The target was an Sm domain-containing protein from Thermoactinomyces.

Target sequence: MNREQDQILSQLKEKGDTVKIYLVNGYQYQGKVNDFDKYTLSIEVDGEMFVISKKMVSTIEMSKPPEMF

Starting antibody Fv, numbered sequentially along each chain: VH: QVQLVQSGAEVKKPGSSVKVSCKASGGTDGFYATSWVRQAPGQGLEWMGWILELIGLTNYAQKFQGRVIITADESSNTAYMELNSLKSEDTAVYYCAKSAIFAFDFRSNDGREPMAIWGQGTMVTVSS VL: DIVLTQTPLSLPVSLGDQASISCRSSQSLVHISGNTYLHWYLQKPGQSPKLLIYKASNRASGVPDRFSGSGSGTDFTLKISRVEAEDLGVYFCSQSSHGPSRTFGAGTKLELK

All structures and binding effects were computed, not measured.

The first variant carried H:F106D (H: and L: mark the antibody's heavy and light chains; unprefixed residues are the target's). In CDR-H3, H:Phe106 had rested against Gln5, Leu9, Val57 and Ile60, with backbone hydrogen bonds to Gln5 and Ser58. The swap was classified as strongly affinity-reducing in the prediction. No reliable binding mode emerged, probably because a short, charged side chain could not fill this largely hydrophobic site.

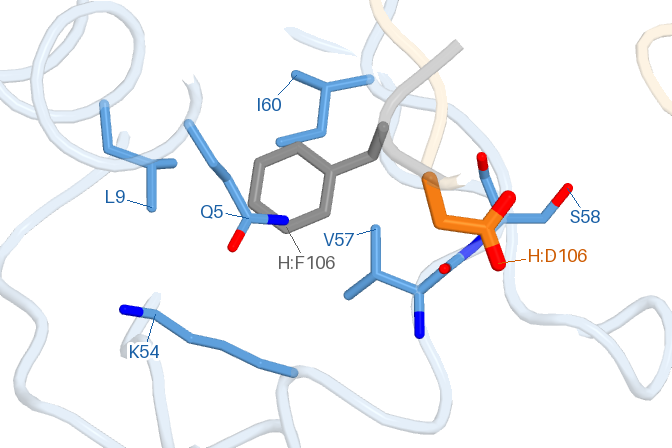
H:F106D near Gln5, Leu9, Val57 and Ile60, with the old side chain gray, the new one orange and target residues blue. In every panel, a dashed line is a polar contact in that particular model; the description keeps to bonds found in a majority of the models.

L:Y54D replaced a framework tyrosine that lay against Phe69. In silico, affinity declined relative to the current lead, still the starting design. The aspartate made no lasting contact, suggesting that the aromatic pairing had been useful.

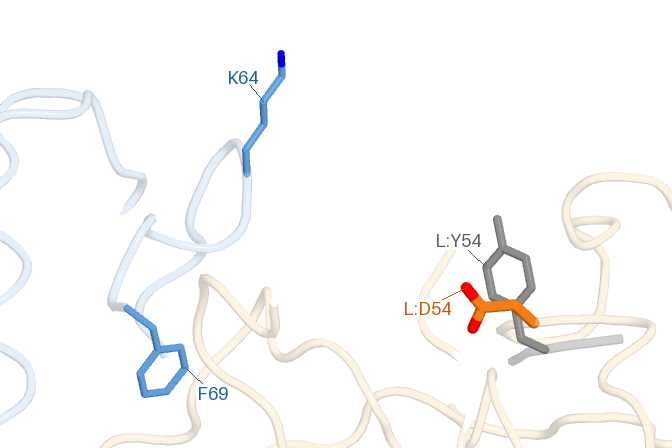
L:Y54D near Lys64 and Phe69.

H:D29T changed a CDR-H1 aspartate that formed a salt bridge with Lys15. The swap left predicted binding essentially unchanged and was not retained. Threonine did not engage the target, so the bridge apparently contributed little, as is common for charge pairs exposed to water.

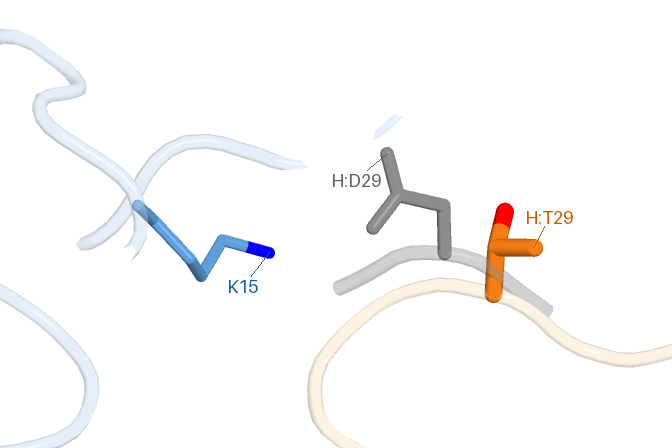
H:D29T near Lys15.

H:L52A shortened a CDR-H2 leucine that only grazed Ile8. Once it was introduced, the antibody became a weaker predicted binder. Alanine lost that contact, although L:Ile32, L:Ser33 and L:Asn35 newly reached Val24, Tyr22 and Glu61, respectively. The contacts did not explain the decline; the leucine may have supported neighboring loops.

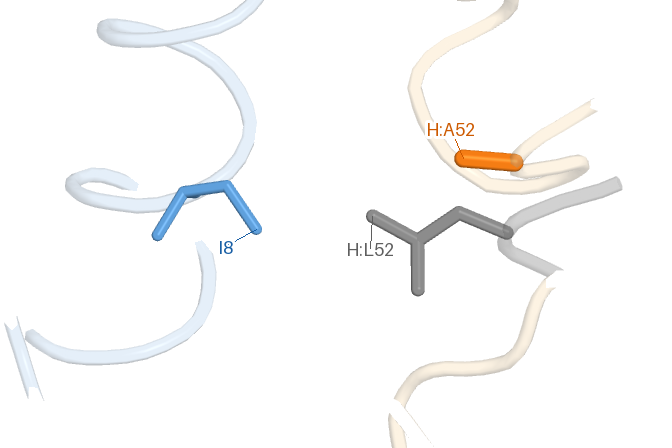
H:L52A near Ile8.

The next variant combined H:F102L, H:F106Y and H:R107L in CDR-H3. H:Phe102 had contacted Glu61, Met62 and Lys64, H:Phe106 its hydrophobic site, and H:Arg107 Val24 and Ser58. Computationally, this variant bound less favorably than the current lead. H:Leu102 kept a backbone hydrogen bond to Met62 but shifted toward Pro65 and Pro66, H:Tyr106 preserved the phenylalanine's contacts, and H:Leu107 lost Val24. Altered packing at either leucine could have been responsible, but no swap was isolated.

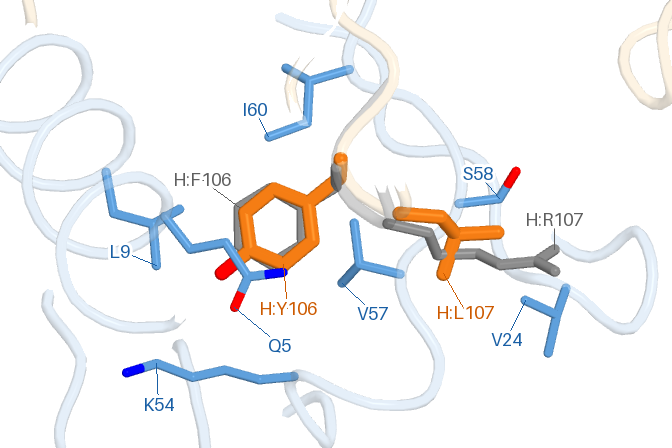
H:F106Y and H:R107L near Gln5, Leu9, Val24, Val57, Ser58 and Ile60.

H:F104Y, H:D105F and H:N109Y were introduced together, also in CDR-H3. H:Phe104 had contacted Ile8 and paired its backbone with Ile60, H:Asp105 had brushed Ser58 and Thr59, and H:Asn109 had hydrogen-bonded to Asn2 beside Glu4. The computed classification was strongly affinity-reducing. No dependable complex was obtained; the added bulk may have disrupted the loop's fit.

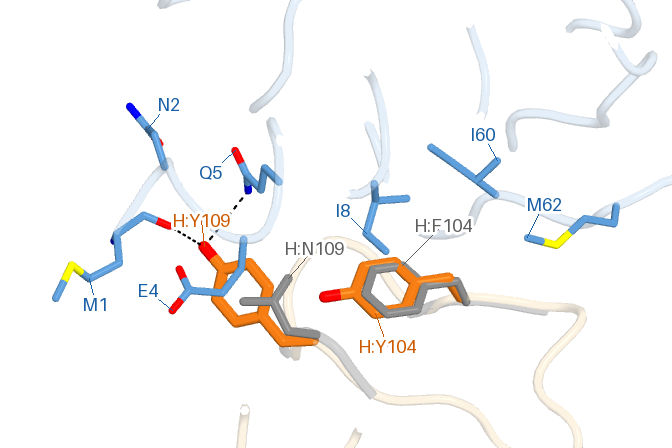
H:F104Y and H:N109Y near Asn2, Glu4, Gln5, Ile8 and Ile60.

Another variant joined H:F31H, H:F104V and H:F106L. H:Phe31 in CDR-H1 had covered Ile8, Gln11, Leu12 and Met62, while the other two rings lay against Ile8 and the Leu9 site. In silico, affinity fell far below that of the current lead. The antibody could not be placed reliably, plausibly because three large rings had given way to smaller or more polar groups.

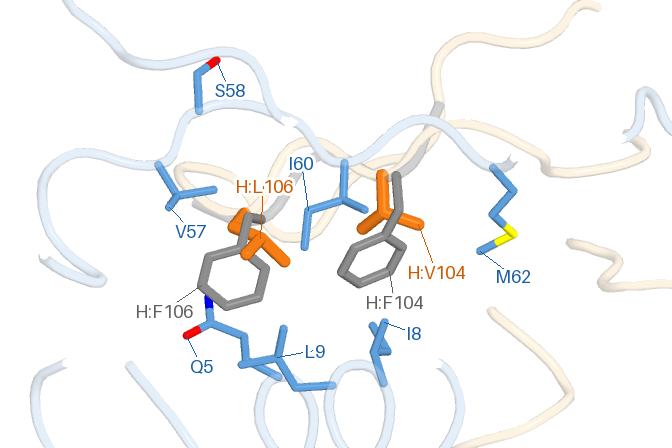
H:F106L and H:F104V near Ile8, Leu9, Val57, Ile60 and Met62.

H:F104Y was then tested alone, adding a hydroxyl to the ring beside Ile8. It greatly strengthened predicted binding, and this variant became the current lead. Tyrosine kept the Ile8 contact and the Ile60 backbone bond and also reached Met62, while H:Arg107 gained a hydrogen bond to the Lys55 backbone. A snugger loop fit may have accounted for the gain. The earlier failure with this swap therefore pointed to H:D105F, H:N109Y or the combination.

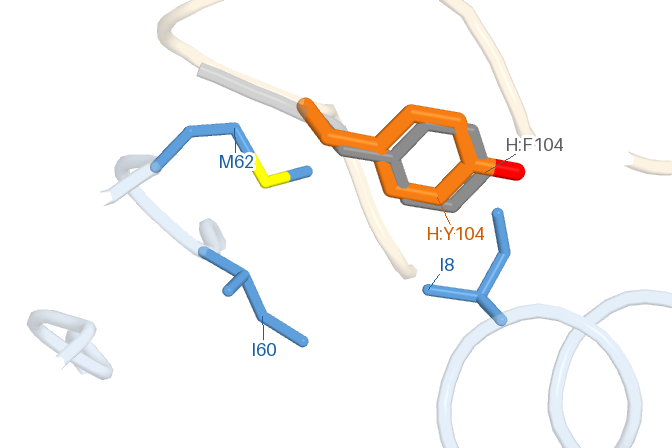
H:F104Y near Ile8, Ile60 and Met62.

The next variant combined the reversion H:Y104F with H:P114I and L:V30L. H:Tyr104 had touched Ile8 and Met62, H:Pro114 in CDR-H3 had touched Phe69, and L:Val30 in CDR-L1 had no persistent target contact. With these swaps, the antibody became a tighter predicted binder, and all three were carried forward. H:Phe104 lost Met62, H:Ile114 stayed against Phe69, and L:Leu30 remained off the interface. H:Tyr32 gained Pro66 and H:Lys98 gained Met68, while H:Phe102 lost its packing against Glu61, Met62 and Lys64. Repacking around the target's C-terminal tail may have helped, but no single swap could be credited.

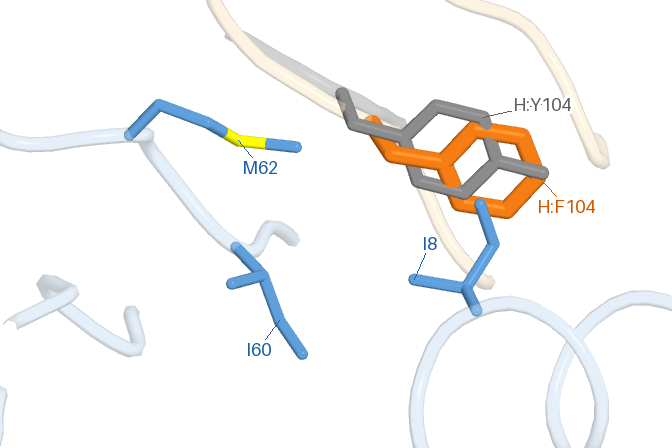
H:Y104F near Ile8, Ile60 and Met62.

H:L57W enlarged a CDR-H2 residue that lay against Glu4. Computationally, the variant compared favorably with the current lead and replaced it. Tryptophan spanned both Glu4 and Ile8, probably burying more of the target's N-terminal helix. Contacts with the tail also shifted, with H:Tyr32 and H:Lys98 exchanging Met68 for Phe69.

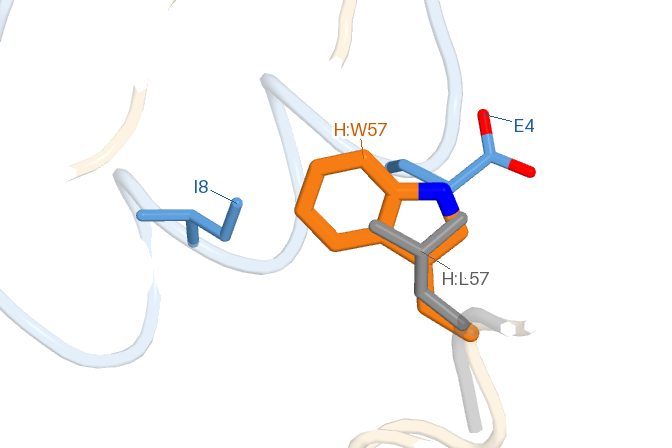
H:L57W near Glu4 and Ile8.

H:F102H altered a ring that now contacted Pro66 and Met68, with its backbone bonded to Met62. The swap was classified as affinity-neutral in the prediction and was not kept. Histidine retained the backbone bond and leaned on Pro65 instead, suggesting that this position could accept a more polar ring.

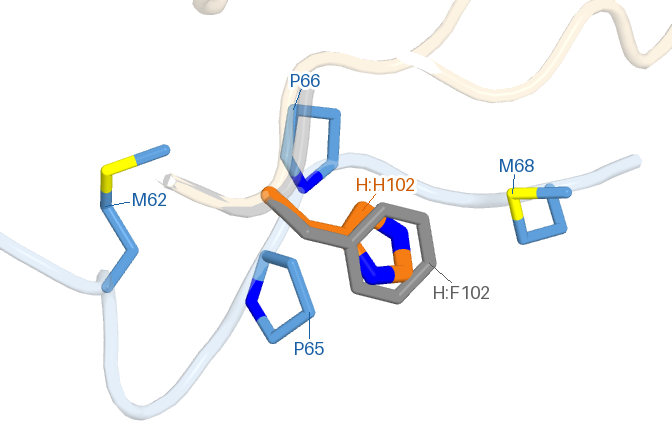
H:F102H near Met62, Pro65, Pro66 and Met68.

H:L54R, H:D105N and L:I32M were combined next. H:Leu54 in CDR-H2 had touched Gln11, H:Asp105 had hydrogen-bonded to Thr59, and L:Ile32 in CDR-L1 had contacted Tyr22. In silico, affinity declined sharply relative to the current lead. The arginine kept Gln11, reached Lys15 and formed a salt bridge with Asp17, but the Thr59 bond and the Tyr22 contact were lost. The antibody also shifted, giving up contacts with Glu67 and Phe69. These losses apparently outweighed the new charge pair, although the swaps' effects could not be separated.

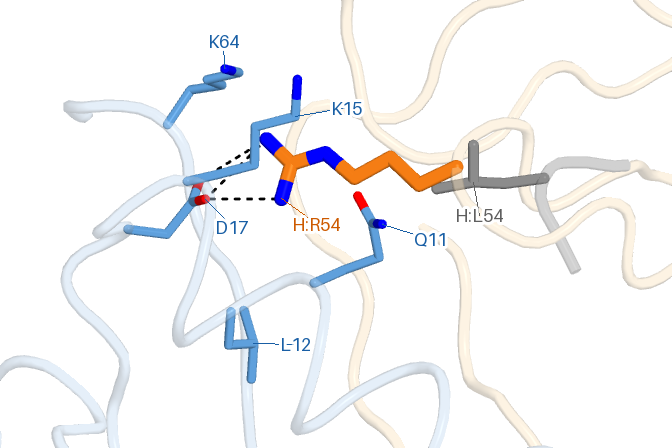
H:L54R near Gln11, Lys15 and Asp17.

L:S33Q lengthened a CDR-L1 residue next to Tyr22. The swap greatly weakened predicted binding. Glutamine still touched Tyr22, but H:Asp105 lost its hydrogen bond to Thr59 and H:Arg107 traded its bond to the Lys54 backbone for one to Ser58. The longer side chain may have unsettled the seating of CDR-H3.

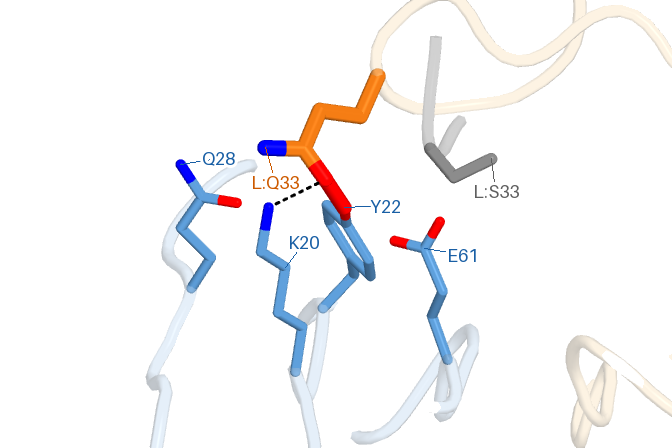
L:S33Q near Lys20, Tyr22, Gln28 and Glu61.

A further variant carried H:A100M, H:F106Y and L:N35G. H:Ala100 in CDR-H3 had touched Pro66, H:Phe106 had filled the Leu9 site, and L:Asn35 in CDR-L1 had hydrogen-bonded to Glu61. Once these were introduced, the antibody became a much weaker predicted binder. Methionine reached Phe69 as well as Pro66, but H:Val2 and H:Lys98 lost Phe69, and H:Tyr32 lost its bond to the Glu67 backbone. H:Tyr106 again preserved the existing contacts, whereas glycine gave up Glu61. Crowding of the tail and the missing hydrogen bonds were plausible causes, though neither was isolated.

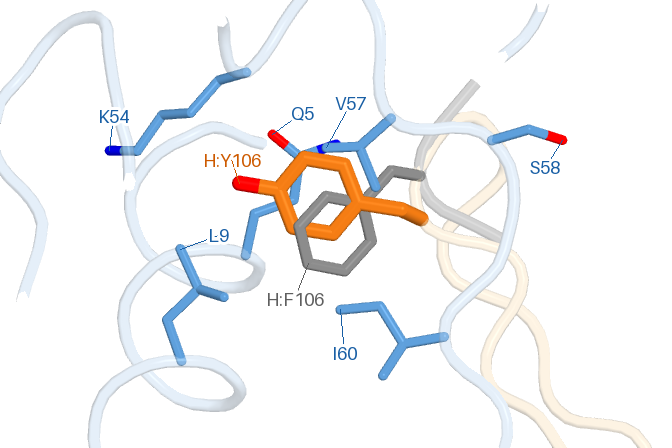
H:F106Y near Gln5, Leu9, Val57, Ser58 and Ile60.

H:R107Y replaced an arginine that lay against Val24 and Lys55 and hydrogen-bonded to the backbones of Lys54 and Val57. Computationally, the variant bound less favorably than the current lead. Tyrosine only skimmed Gln5, Val57 and Ser58, and H:Asn109 lost a hydrogen bond to Gln5. A rigid ring probably could not match arginine's reach and its several hydrogen-bond donors.

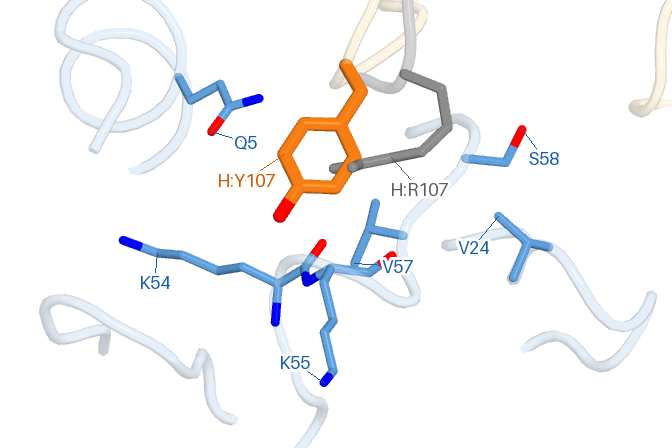
H:R107Y near Val24, Lys54, Lys55 and Val57.

The best design overall carried H:L57W, H:P114I and L:V30L. Its modelled interface was confident, and it was predicted to bind far better than the starting antibody.

Final sequence: VH: QVQLVQSGAEVKKPGSSVKVSCKASGGTDGFYATSWVRQAPGQGLEWMGWILELIGWTNYAQKFQGRVIITADESSNTAYMELNSLKSEDTAVYYCAKSAIFAFDFRSNDGREIMAIWGQGTMVTVSS VL: DIVLTQTPLSLPVSLGDQASISCRSSQSLLHISGNTYLHWYLQKPGQSPKLLIYKASNRASGVPDRFSGSGSGTDFTLKISRVEAEDLGVYFCSQSSHGPSRTFGAGTKLELK

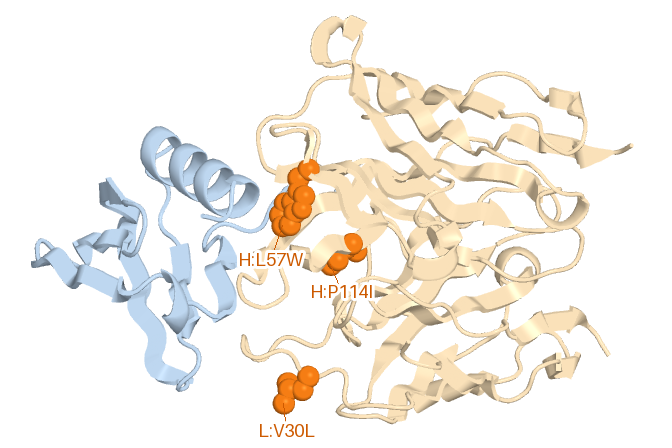
The final complex, with the target pale blue, the antibody pale orange and side chains that differ from the start as orange spheres.

Overall, the predictions favored a CDR-H3 whose backbone paired with Ser58, Ile60 and Met62 through positions H:106, H:104 and H:102. Phenylalanine suited the hydrophobic site at H:106, and H:104 took phenylalanine or tyrosine, with tyrosine preferred in the only direct comparison. H:102 tolerated histidine, and arginine at H:107 supplied bonds to the target's backbone. H:Phe31 and H:Trp57 covered the N-terminal helix, with tryptophan preferred to leucine at H:57, while H:Tyr32, H:Ile114 and L:Tyr54 offered hydrophobic surfaces to the tail from Pro66 to Phe69. Polar residues at H:105 and L:35 served Thr59 and Glu61, though they were changed only in combinations, and the Lys15 salt bridge appeared dispensable. The predictions disfavored aspartate at H:106 or L:54, alanine at H:52, tyrosine at H:107, a longer side chain such as glutamine at L:33, and the loss of several interface aromatics at once.